Interviewer: One residue stands out in this site: a tyrosine on a helix, its aromatic ring set among arginines and lysines. It belongs to a LytTR family transcriptional regulator from Prevotellaceae, a family whose LytTR domains typically bind DNA. The target sequence is: MKSLTVDDEERTSIMEELQASIAYEQNRSSPIAFLKGKAEDECVVLKYVAWLEADGCYTKFHCMDGSTHILTANLVSTLRQLKANGWDDFLRIHKSYAVNFNHIKSKCGNTLRVGKTELTIGRTYREYFEKHIIILNKLS
The binder is a nanobody, and its starting sequence is: QVQLVETGGGLVQPGGSLRLSCTASGFTVEDEDMTWYRQAPGKQRELVAVILAVDGYKNYTDSVRGRFTISRDNTKNMVYLQMNSLKPEDTAVYYCNVDDDDSWGQGTQVTVSS

Backbone model:
């Protein structure tokens, strides 16, 4: 371990967080989800899904490459199924949208930028969203 | 078609309690964000409480936090607002709503006075 100027408690905490992050990345293969279809099941690699869009009884999976895939389940059901299968990186931010935390580029007020797409955090979701993020150098 | 029917309002003394009920039809309460609003005479309708569909997260406007509790019963397709420690400032017509839709019921009157 390299010598640092931080105290021993702080160094240990930083190493524990880093090791946990590395293990999380290494233990998560790129999960493949098959979206059940009538004739065939459509393959979606979940880590490349940027955001989800509610469309009545359907959910659109918007991928980073601009492609779109559709599941016959409303957004709430889709999020519950993903979470039940161990994939909880999606957070609903609006009645119409959920985002993949791993693809958020920036936040300006109540607008998130996900790749080239901007998504508004709905009024009732603002405190809910804030509970799921950490803001460094936040001033009171 | 979405229908929302609020009940449980009435006249109550300060410090008292009421439980409001919202009966929903035309949609499944479990799958929607549900809200309670209120409108006092001469004021704009204001948000009181919300319960999110995804995980049941609850939030409240500051003036009612700690006194009001939103809940739902998915088997009965109903939403509730338990109101404790009522104050004259809580006097209003109370409405439930689904996902900030423009469809409103008639509401239920809550009057807090001695």
């Amino acid at each position: 371990m390299k010598s640092l100027t931080v105290d021993d408690e702080e160094r240990t905490s930083i190493m524990e967080e880093l090791q946990a992050s590395i293990a999380y990345e290494q233990n998560r293969s790129s999960p493949i989800a098959f979206l059940k279809g009538k004739a065939e099941d459509e393959c979606v690699v979940l880590k490349y899904v940027a955001w989800l869009e509610a469309d009545g009884c359907y959910t659109k999976f918007h991928c980073m490459d601009g492609s779109t895939h559709i599941l016959t389940a409303n957004l709430v059901s889709t999020l519950r199924q993903l979470k039940a299968n161990g994939w909880d990186d999606f957070l609903r931010i609006h009645k119409s949208y959920a985002v993949n935390f791993n693809h958020i580029k920036s936040k300006c007020g109540n607008t998130l930028r996900v790749g080239k797409t901007e998504l508004t955090i709905g009024r009732t979701y603002r405190e809910y969203f804030e509970k799921h993020i950490i803001i460094l150098n936040k001033l009171s | 078609q979405v229908q929302l029917v609020e009940t449980g309002g009435g006249l109550v003394q300060p410090g008292g309690s009421l439980r409001l009920s919202c009966t929903a039809s035309g949609f499944t309460v479990e799958d929607e964000d549900m809200t309670w609003y209120r409108q006092a005479p001469g004021k704009q309708r204001e948000l009181v409480a919300v319960i999110l569909a995804v995980d049941g997260y609850k939030n409240y406007t500051d003036s009612v936090r700690g006194r009001f509790t939103i809940s739902r019963d998915n088997t009965k397709n109903m939403v509730y607002l338990q109101m404790n420690s009522l104050k004259p400032e809580d006097t209003a017509v109370y409405y439930c709503n689904v996902d900030d839709d423009d469809s409103w019921g008639q509401g239920t009157q809550v009057t807090v006075s001695s």

Designer: That tyrosine is Y125. Target residues R80, R92, K95, R123 and K131 make the surroundings strongly basic, while Y128 adds a second ring and E127 an acid. Every structure here is modelled, and whether a mutation strengthens, weakens or maintains binding is a computed judgement, not a measurement. Numbering simply runs along each chain, not by an antibody scheme.

Interviewer: How does the starting nanobody meet that surface?

Designer: Mostly with acids. In CDR1, D31 pairs with target R80, while D33 pairs with R92 and hydrogen-bonds to Y125. In CDR2, L52 rests against Y125 and Y128, and Y57 lies along Y128 and K131. In CDR3, D99 sits against K95.

Interviewer: Take the first design: D31Y and D33G in CDR1, with D55T and Y57F in CDR2. What happens?

Designer: Together they are predicted to be severely harmful, so the starting design remains the current lead. D31 and D33 supply the salt bridges to R80 and R92, and D55 hydrogen-bonds to Y128. The variant has no reliable modelled placement, so its new contacts can't be read. A likely reason is that two negative charges facing arginines vanish at once.

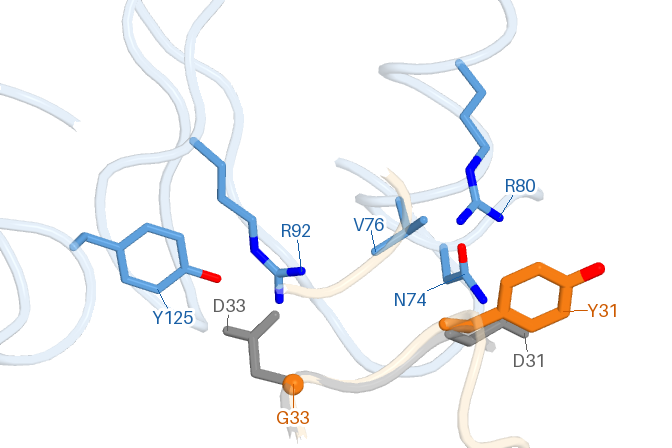
D31Y and D33G laid onto the earlier design's pose, near target residues R80, R92 and Y125, with the old side chains gray, the new ones orange and the target's residues blue. These views use one predicted model apiece and draw its polar contacts as dashes; the description keeps to bonds found in a majority of the models.

Interviewer: What about D33Q, A53D, V54Q and D55V?

Designer: This set is also predicted to be strongly harmful, and the current lead stays. Before the change, A53 nestles against target V76 and V54 against L79 and R92, while D33 and D55 make the polar contacts already described. The model can't settle where the variant sits. Perhaps A53D contributes by setting a charge against hydrophobic V76, but the four mutations aren't separated.

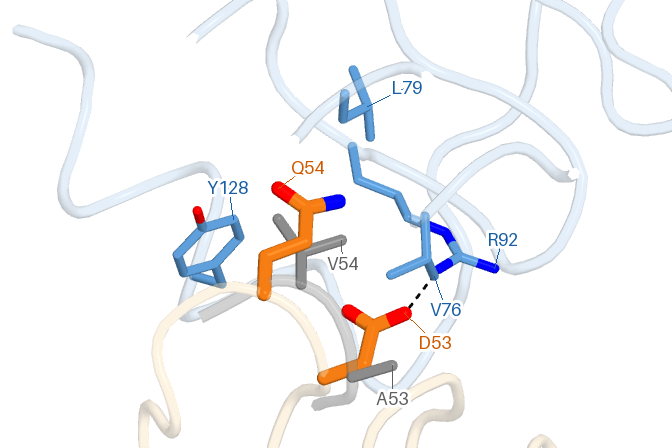
V54Q and A53D beside target residues V76, L79, R92 and Y128.

Interviewer: Now V50S and G56D in CDR2, with D99E in CDR3?

Designer: This combination is predicted to be helpful, and it becomes the current lead. The mutated positions themselves show little: S50 grazes T124 just as V50 does, D56 has no steady contact, and E99 leaves K95 for a slight touch on T124. Elsewhere, D55 gains a salt bridge with K83 and Y57 a hydrogen bond to E127, while N59 loses its bond to E127. Binder R72 also no longer crowds R80, and easing that like-charge repulsion may help. No single mutation can take the credit.

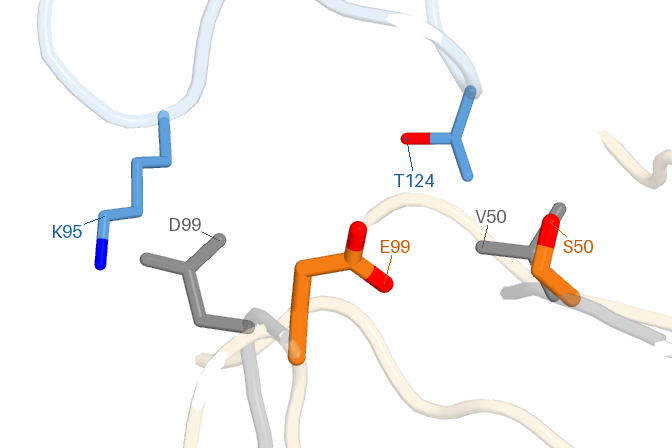
D99E and V50S near target residues K95 and T124.

Interviewer: On that lead, how do D31H, V54E and D100E fare?

Designer: As a set, they are predicted to be very harmful, and the current lead holds. D31 pairs with R80, V54 only brushes L79 and R92, and D100 in CDR3 forms a salt bridge with K95. The variant's position is unresolved. D31H gives up an acid opposite an arginine, which may cost something, but V54E adds an acid and D100E keeps one. The contacts don't fully explain so large a drop.

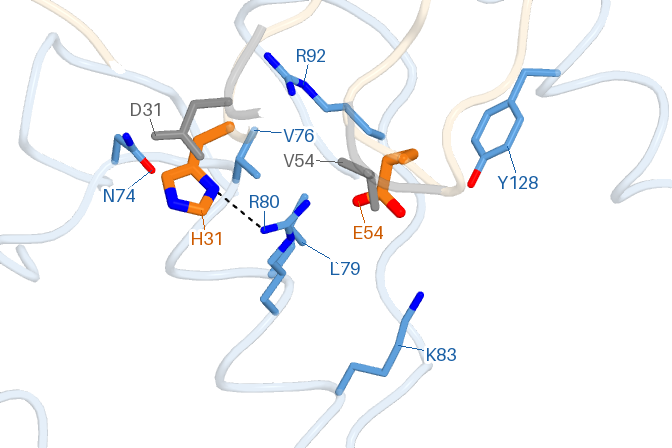
V54E and D31H near target residues R80, K83, R92 and Y128.

Interviewer: And a leucine set: D33L, V54L and D55L?

Designer: Predicted to be harmful, by a wide margin, so nothing carries forward. In the current lead, D33 hydrogen-bonds to Y125, and D55 both pairs with K83 and bonds to Y128. No dependable placement emerges for the leucines. The probable problem is polarity: leucine can't replace the charge or the hydrogen bonds of either aspartate.

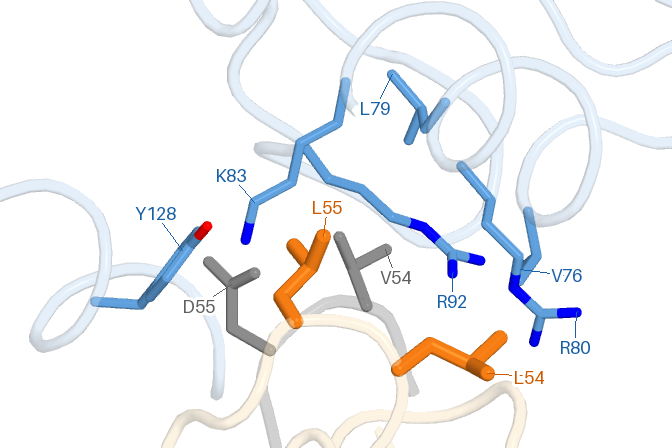
D55L and V54L near target residues L79, K83, R92 and Y128.

Interviewer: Suppose the acids stay acidic, with E30D and D31E, while Y57A trims CDR2?

Designer: The trio is predicted to be badly harmful, and the current lead is unchanged. E30 reaches R80 through its backbone, D31 pairs with R80 through its side chain, and Y57 spans E127, Y128 and K131. The model can't place the variant with confidence. Since both CDR1 mutations preserve charge, losing the Y57 ring is a reasonable suspect, though not an isolated one.

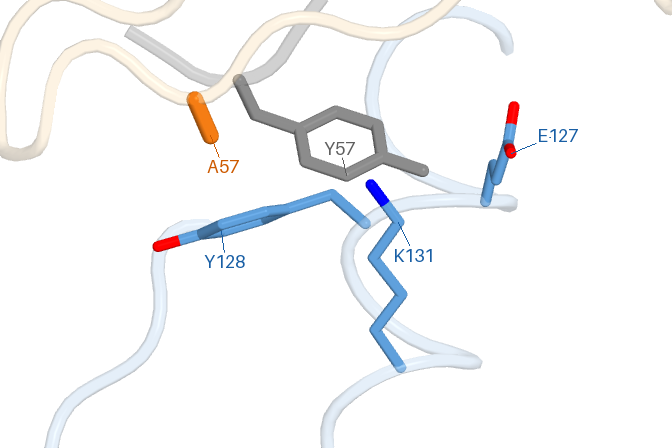
Y57A near target residues E127, Y128 and K131.

Interviewer: D33E, Y57L, N59G and E99L come next. What do they do?

Designer: They are predicted to be greatly harmful together; the current lead survives. The side chain of N59, in CDR2, hydrogen-bonds to the backbone of T124, and Y57 bonds to E127. E99 makes only a slight touch on T124. With no trustworthy pose, the new contacts are unknown. One inference is that Y57L and N59G hurt by removing hydrogen-bonding side chains, while D33E at least keeps its charge.

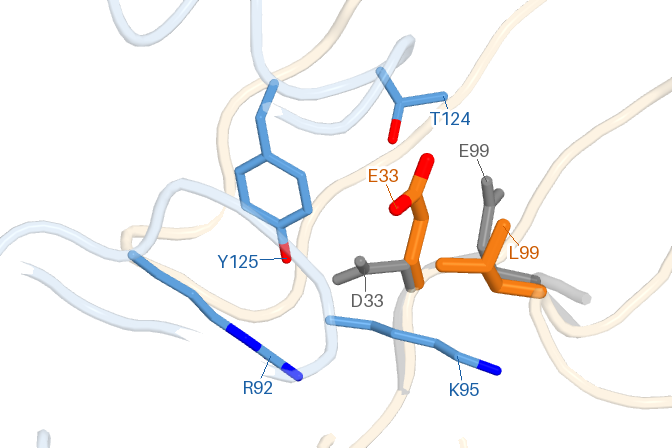
D33E and E99L laid onto the earlier design's pose, near target residues R92, K95, T124 and Y125.

Interviewer: What follows from E30Y, V54E, D55E and D100E?

Designer: This design is predicted to be helpful and becomes the current lead. Y30 keeps the backbone hydrogen bond to R80 and adds side-chain contact with it. E54 now pairs with R92 and touches Y128; E55 pairs with both K83 and K131 but drops the hydrogen bond to Y128. E100 trades K95 for a salt bridge with R123. Acids meeting more of the basic surface is the likely benefit, shared among the mutations. V54E and D100E also appear in the failed set with D31H, so their value depends on context.

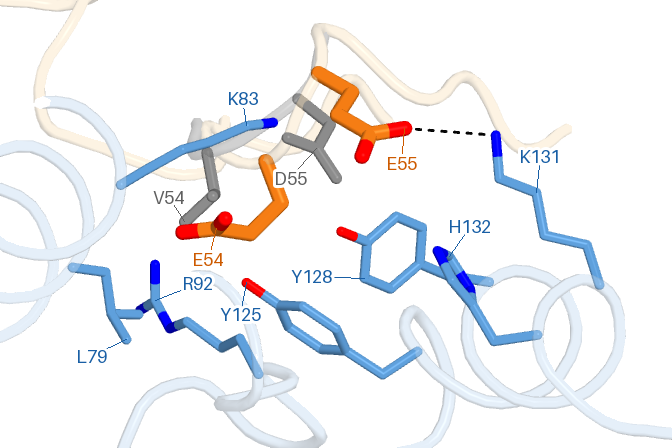
D55E and V54E near target residues K83, R92, Y128 and K131.

Interviewer: Can Y30F, S50A, L52Y and N59D build on it?

Designer: No, the set is predicted to be profoundly harmful, and the current lead stays. L52 lies against Y125 and Y128, N59 bonds to the T124 backbone, and S50 hardly meets T124. The model finds no convincing placement. Y30F removes only a hydroxyl, so a better suspect is L52Y, whose bulk may not fit where leucine does.

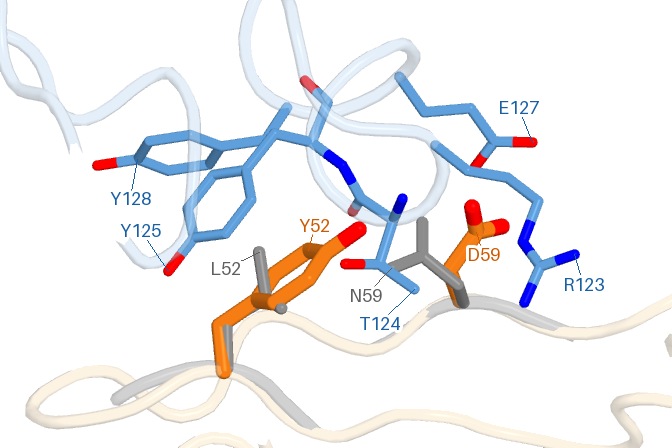
L52Y and N59D laid onto the earlier design's pose, near target residues T124, Y125, E127 and Y128.

Interviewer: How about D33V, Y57R and N59R?

Designer: That trio is predicted to be harmful, again heavily, so it is dropped. D33 pairs with R92 and contacts Y125, Y57 bonds to E127, and N59 holds the T124 backbone. The variant's arrangement can't be trusted. The design loses an acid and gains two arginines beside a surface already rich in positive charge, so repulsion is a plausible cause.

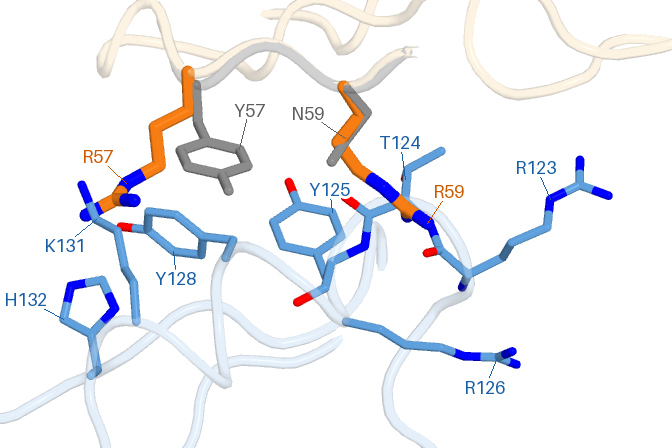
Y57R and N59R laid onto the earlier design's pose, near target residues R123, T124, Y128 and K131.

Interviewer: Then Y30V, L52G, A53T and E54M?

Designer: Severe harm is predicted here too, and the current lead is kept. Y30 covers R80, L52 touches both tyrosines, A53 sits against V76, and E54 pairs with R92. No firm pose replaces these contacts. L52G probably matters, because glycine has no side chain to cover the rings, but its share is not isolated.

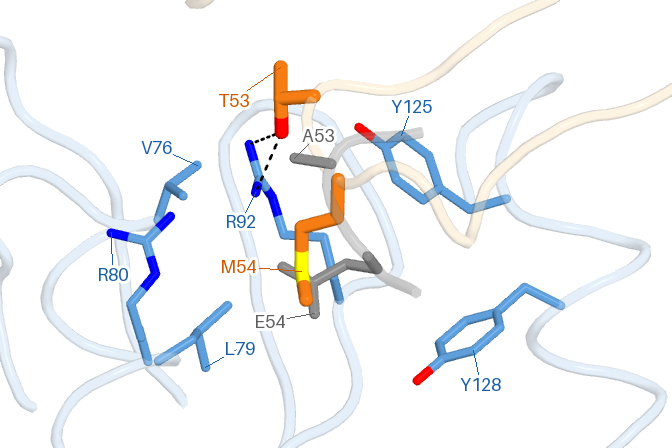
E54M and A53T near target residues V76, L79, R92 and Y128.

Interviewer: Y30E, D31L, D33F and E55I?

Designer: The combination is predicted to be deeply harmful, leaving the current lead in place. D31 pairs with R80, D33 with R92, and E55 with K83 and K131. The model doesn't commit to a position for the variant. Although Y30E adds an acid, three others become hydrophobic opposite basic residues, and that lost charge pairing is the likeliest fault.

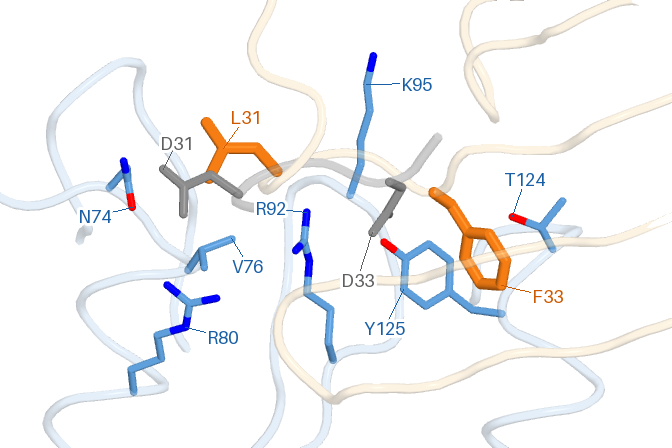
D33F and D31L near target residues R80, R92 and Y125.

Interviewer: And Y30E with D31H and D101S?

Designer: These mutations are predicted to be helpful, and the design becomes the current lead. Y30E restores the starting residue but leaves it without steady contact. H31 rests on R80 in place of D31's salt bridge, and position 101 in CDR3 touches nothing steadily before or after. The whole pose shifts: A53 leaves V76 and E54 leaves R92, while framework L47 reaches T124 and E99 hydrogen-bonds to it. That new polar contact may help, but the gain isn't clearly explained. D31H, part of an earlier failure, is evidently tolerated here.

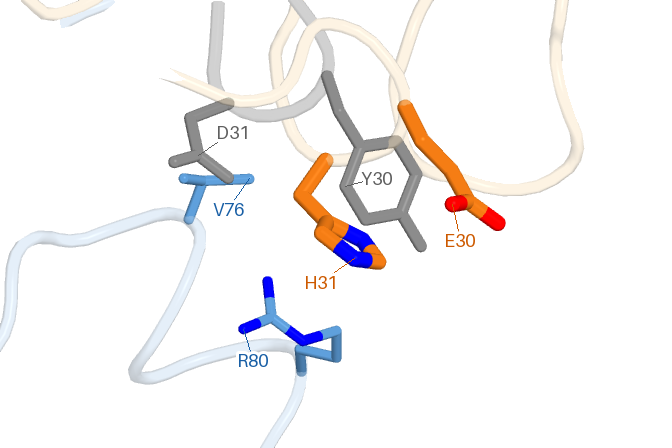
D31H and Y30E near target residues V76 and R80.

Interviewer: From there, what do E55F, Y57I, E100V and D102E do?

Designer: They are predicted to be extremely harmful, so the current lead remains. In the shifted pose, E100 pairs with R92, hydrogen-bonds to the backbone of L75 and V76, and touches A54 and N74. E55 pairs with K131; D102 only skims K95. The variant has no reliable placement. E100V is a strong suspect, since valine can make neither the salt bridge nor those hydrogen bonds.

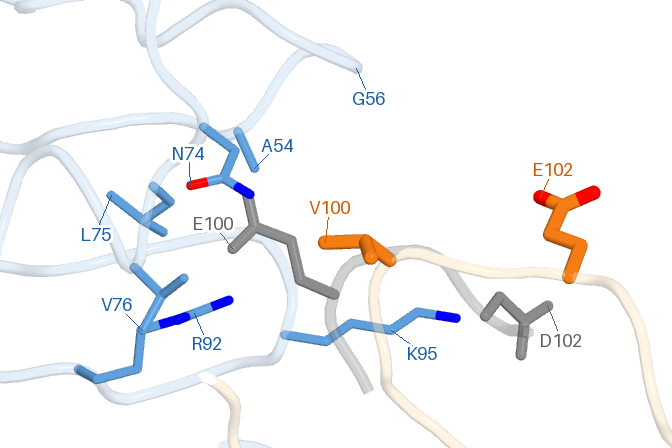
E100V and D102E laid onto the earlier design's pose, near target residues L75, V76, R92 and K95.

Interviewer: What about Y57E, N59K and D102M?

Designer: Also predicted to be harmful, and by a large margin; the current lead stands. Y57 bonds to E127 and lies against Y128 and K131, while N59 and D102 make only slight contacts. The model leaves the variant's placement uncertain. Y57E may hurt by bringing an acid near acidic E127 while removing the ring.

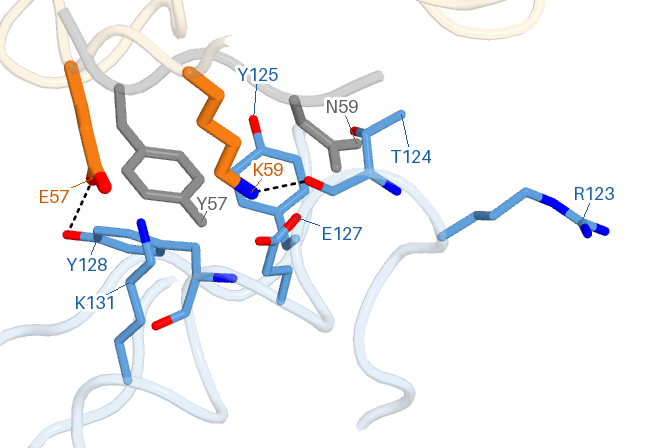
Y57E and N59K near target residues R123, T124, E127 and K131.

Interviewer: Which design finishes as the overall best?

Designer: The one carrying Y30E, D31H and D101S on top of the earlier gains. It is predicted to be far better than the start, though its modelled interface earns only moderate confidence. Its sequence is: QVQLVETGGGLVQPGGSLRLSCTASGFTVEHEDMTWYRQAPGKQRELVASILAEEDYKNYTDSVRGRFTISRDNTKNMVYLQMNSLKPEDTAVYYCNVEESDSWGQGTQVTVSS

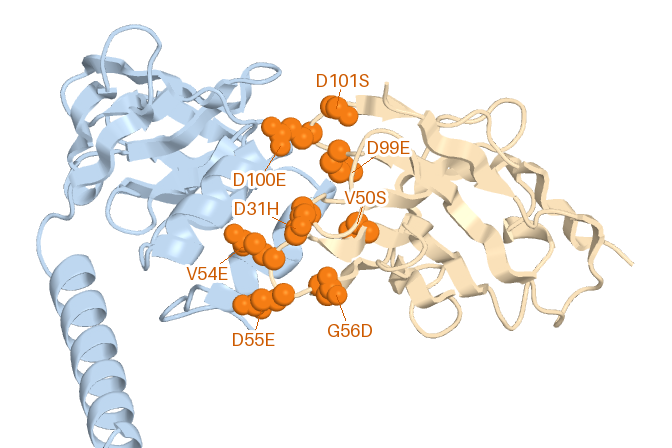
The whole final complex, with the target pale blue, the binder pale orange and the side chains that differ from the start as orange spheres.

Interviewer: So what does this target want from a binder?

Designer: The predictions favor acids placed against its basic patches. D33 faces R92 and Y125, and every replacement there, even glutamate, falls in a failed set. E100 serves R92 and the backbone of L75 and V76, while E55 serves K131. At position 55, aspartate and glutamate appear in leads; threonine and hydrophobic replacements appear only in failures.

Between the acids, the target's tyrosines favor a snug hydrophobic L52, neither trimmed to glycine nor enlarged to tyrosine. Y57 suits the mixed surface of E127, Y128 and K131, and none of its replacements succeeds. N59 is best left alone, and E99 offers T124 a polar partner. Position 31 is more forgiving: histidine works in the final setting, though not in an earlier one.

What to avoid is stripping out several acids, adding positive charge near the arginines, or losing the Y57 ring. The doubt remains that every failure combines mutations, so these are leanings for single positions, not proofs, and whether the final design really binds is unknown.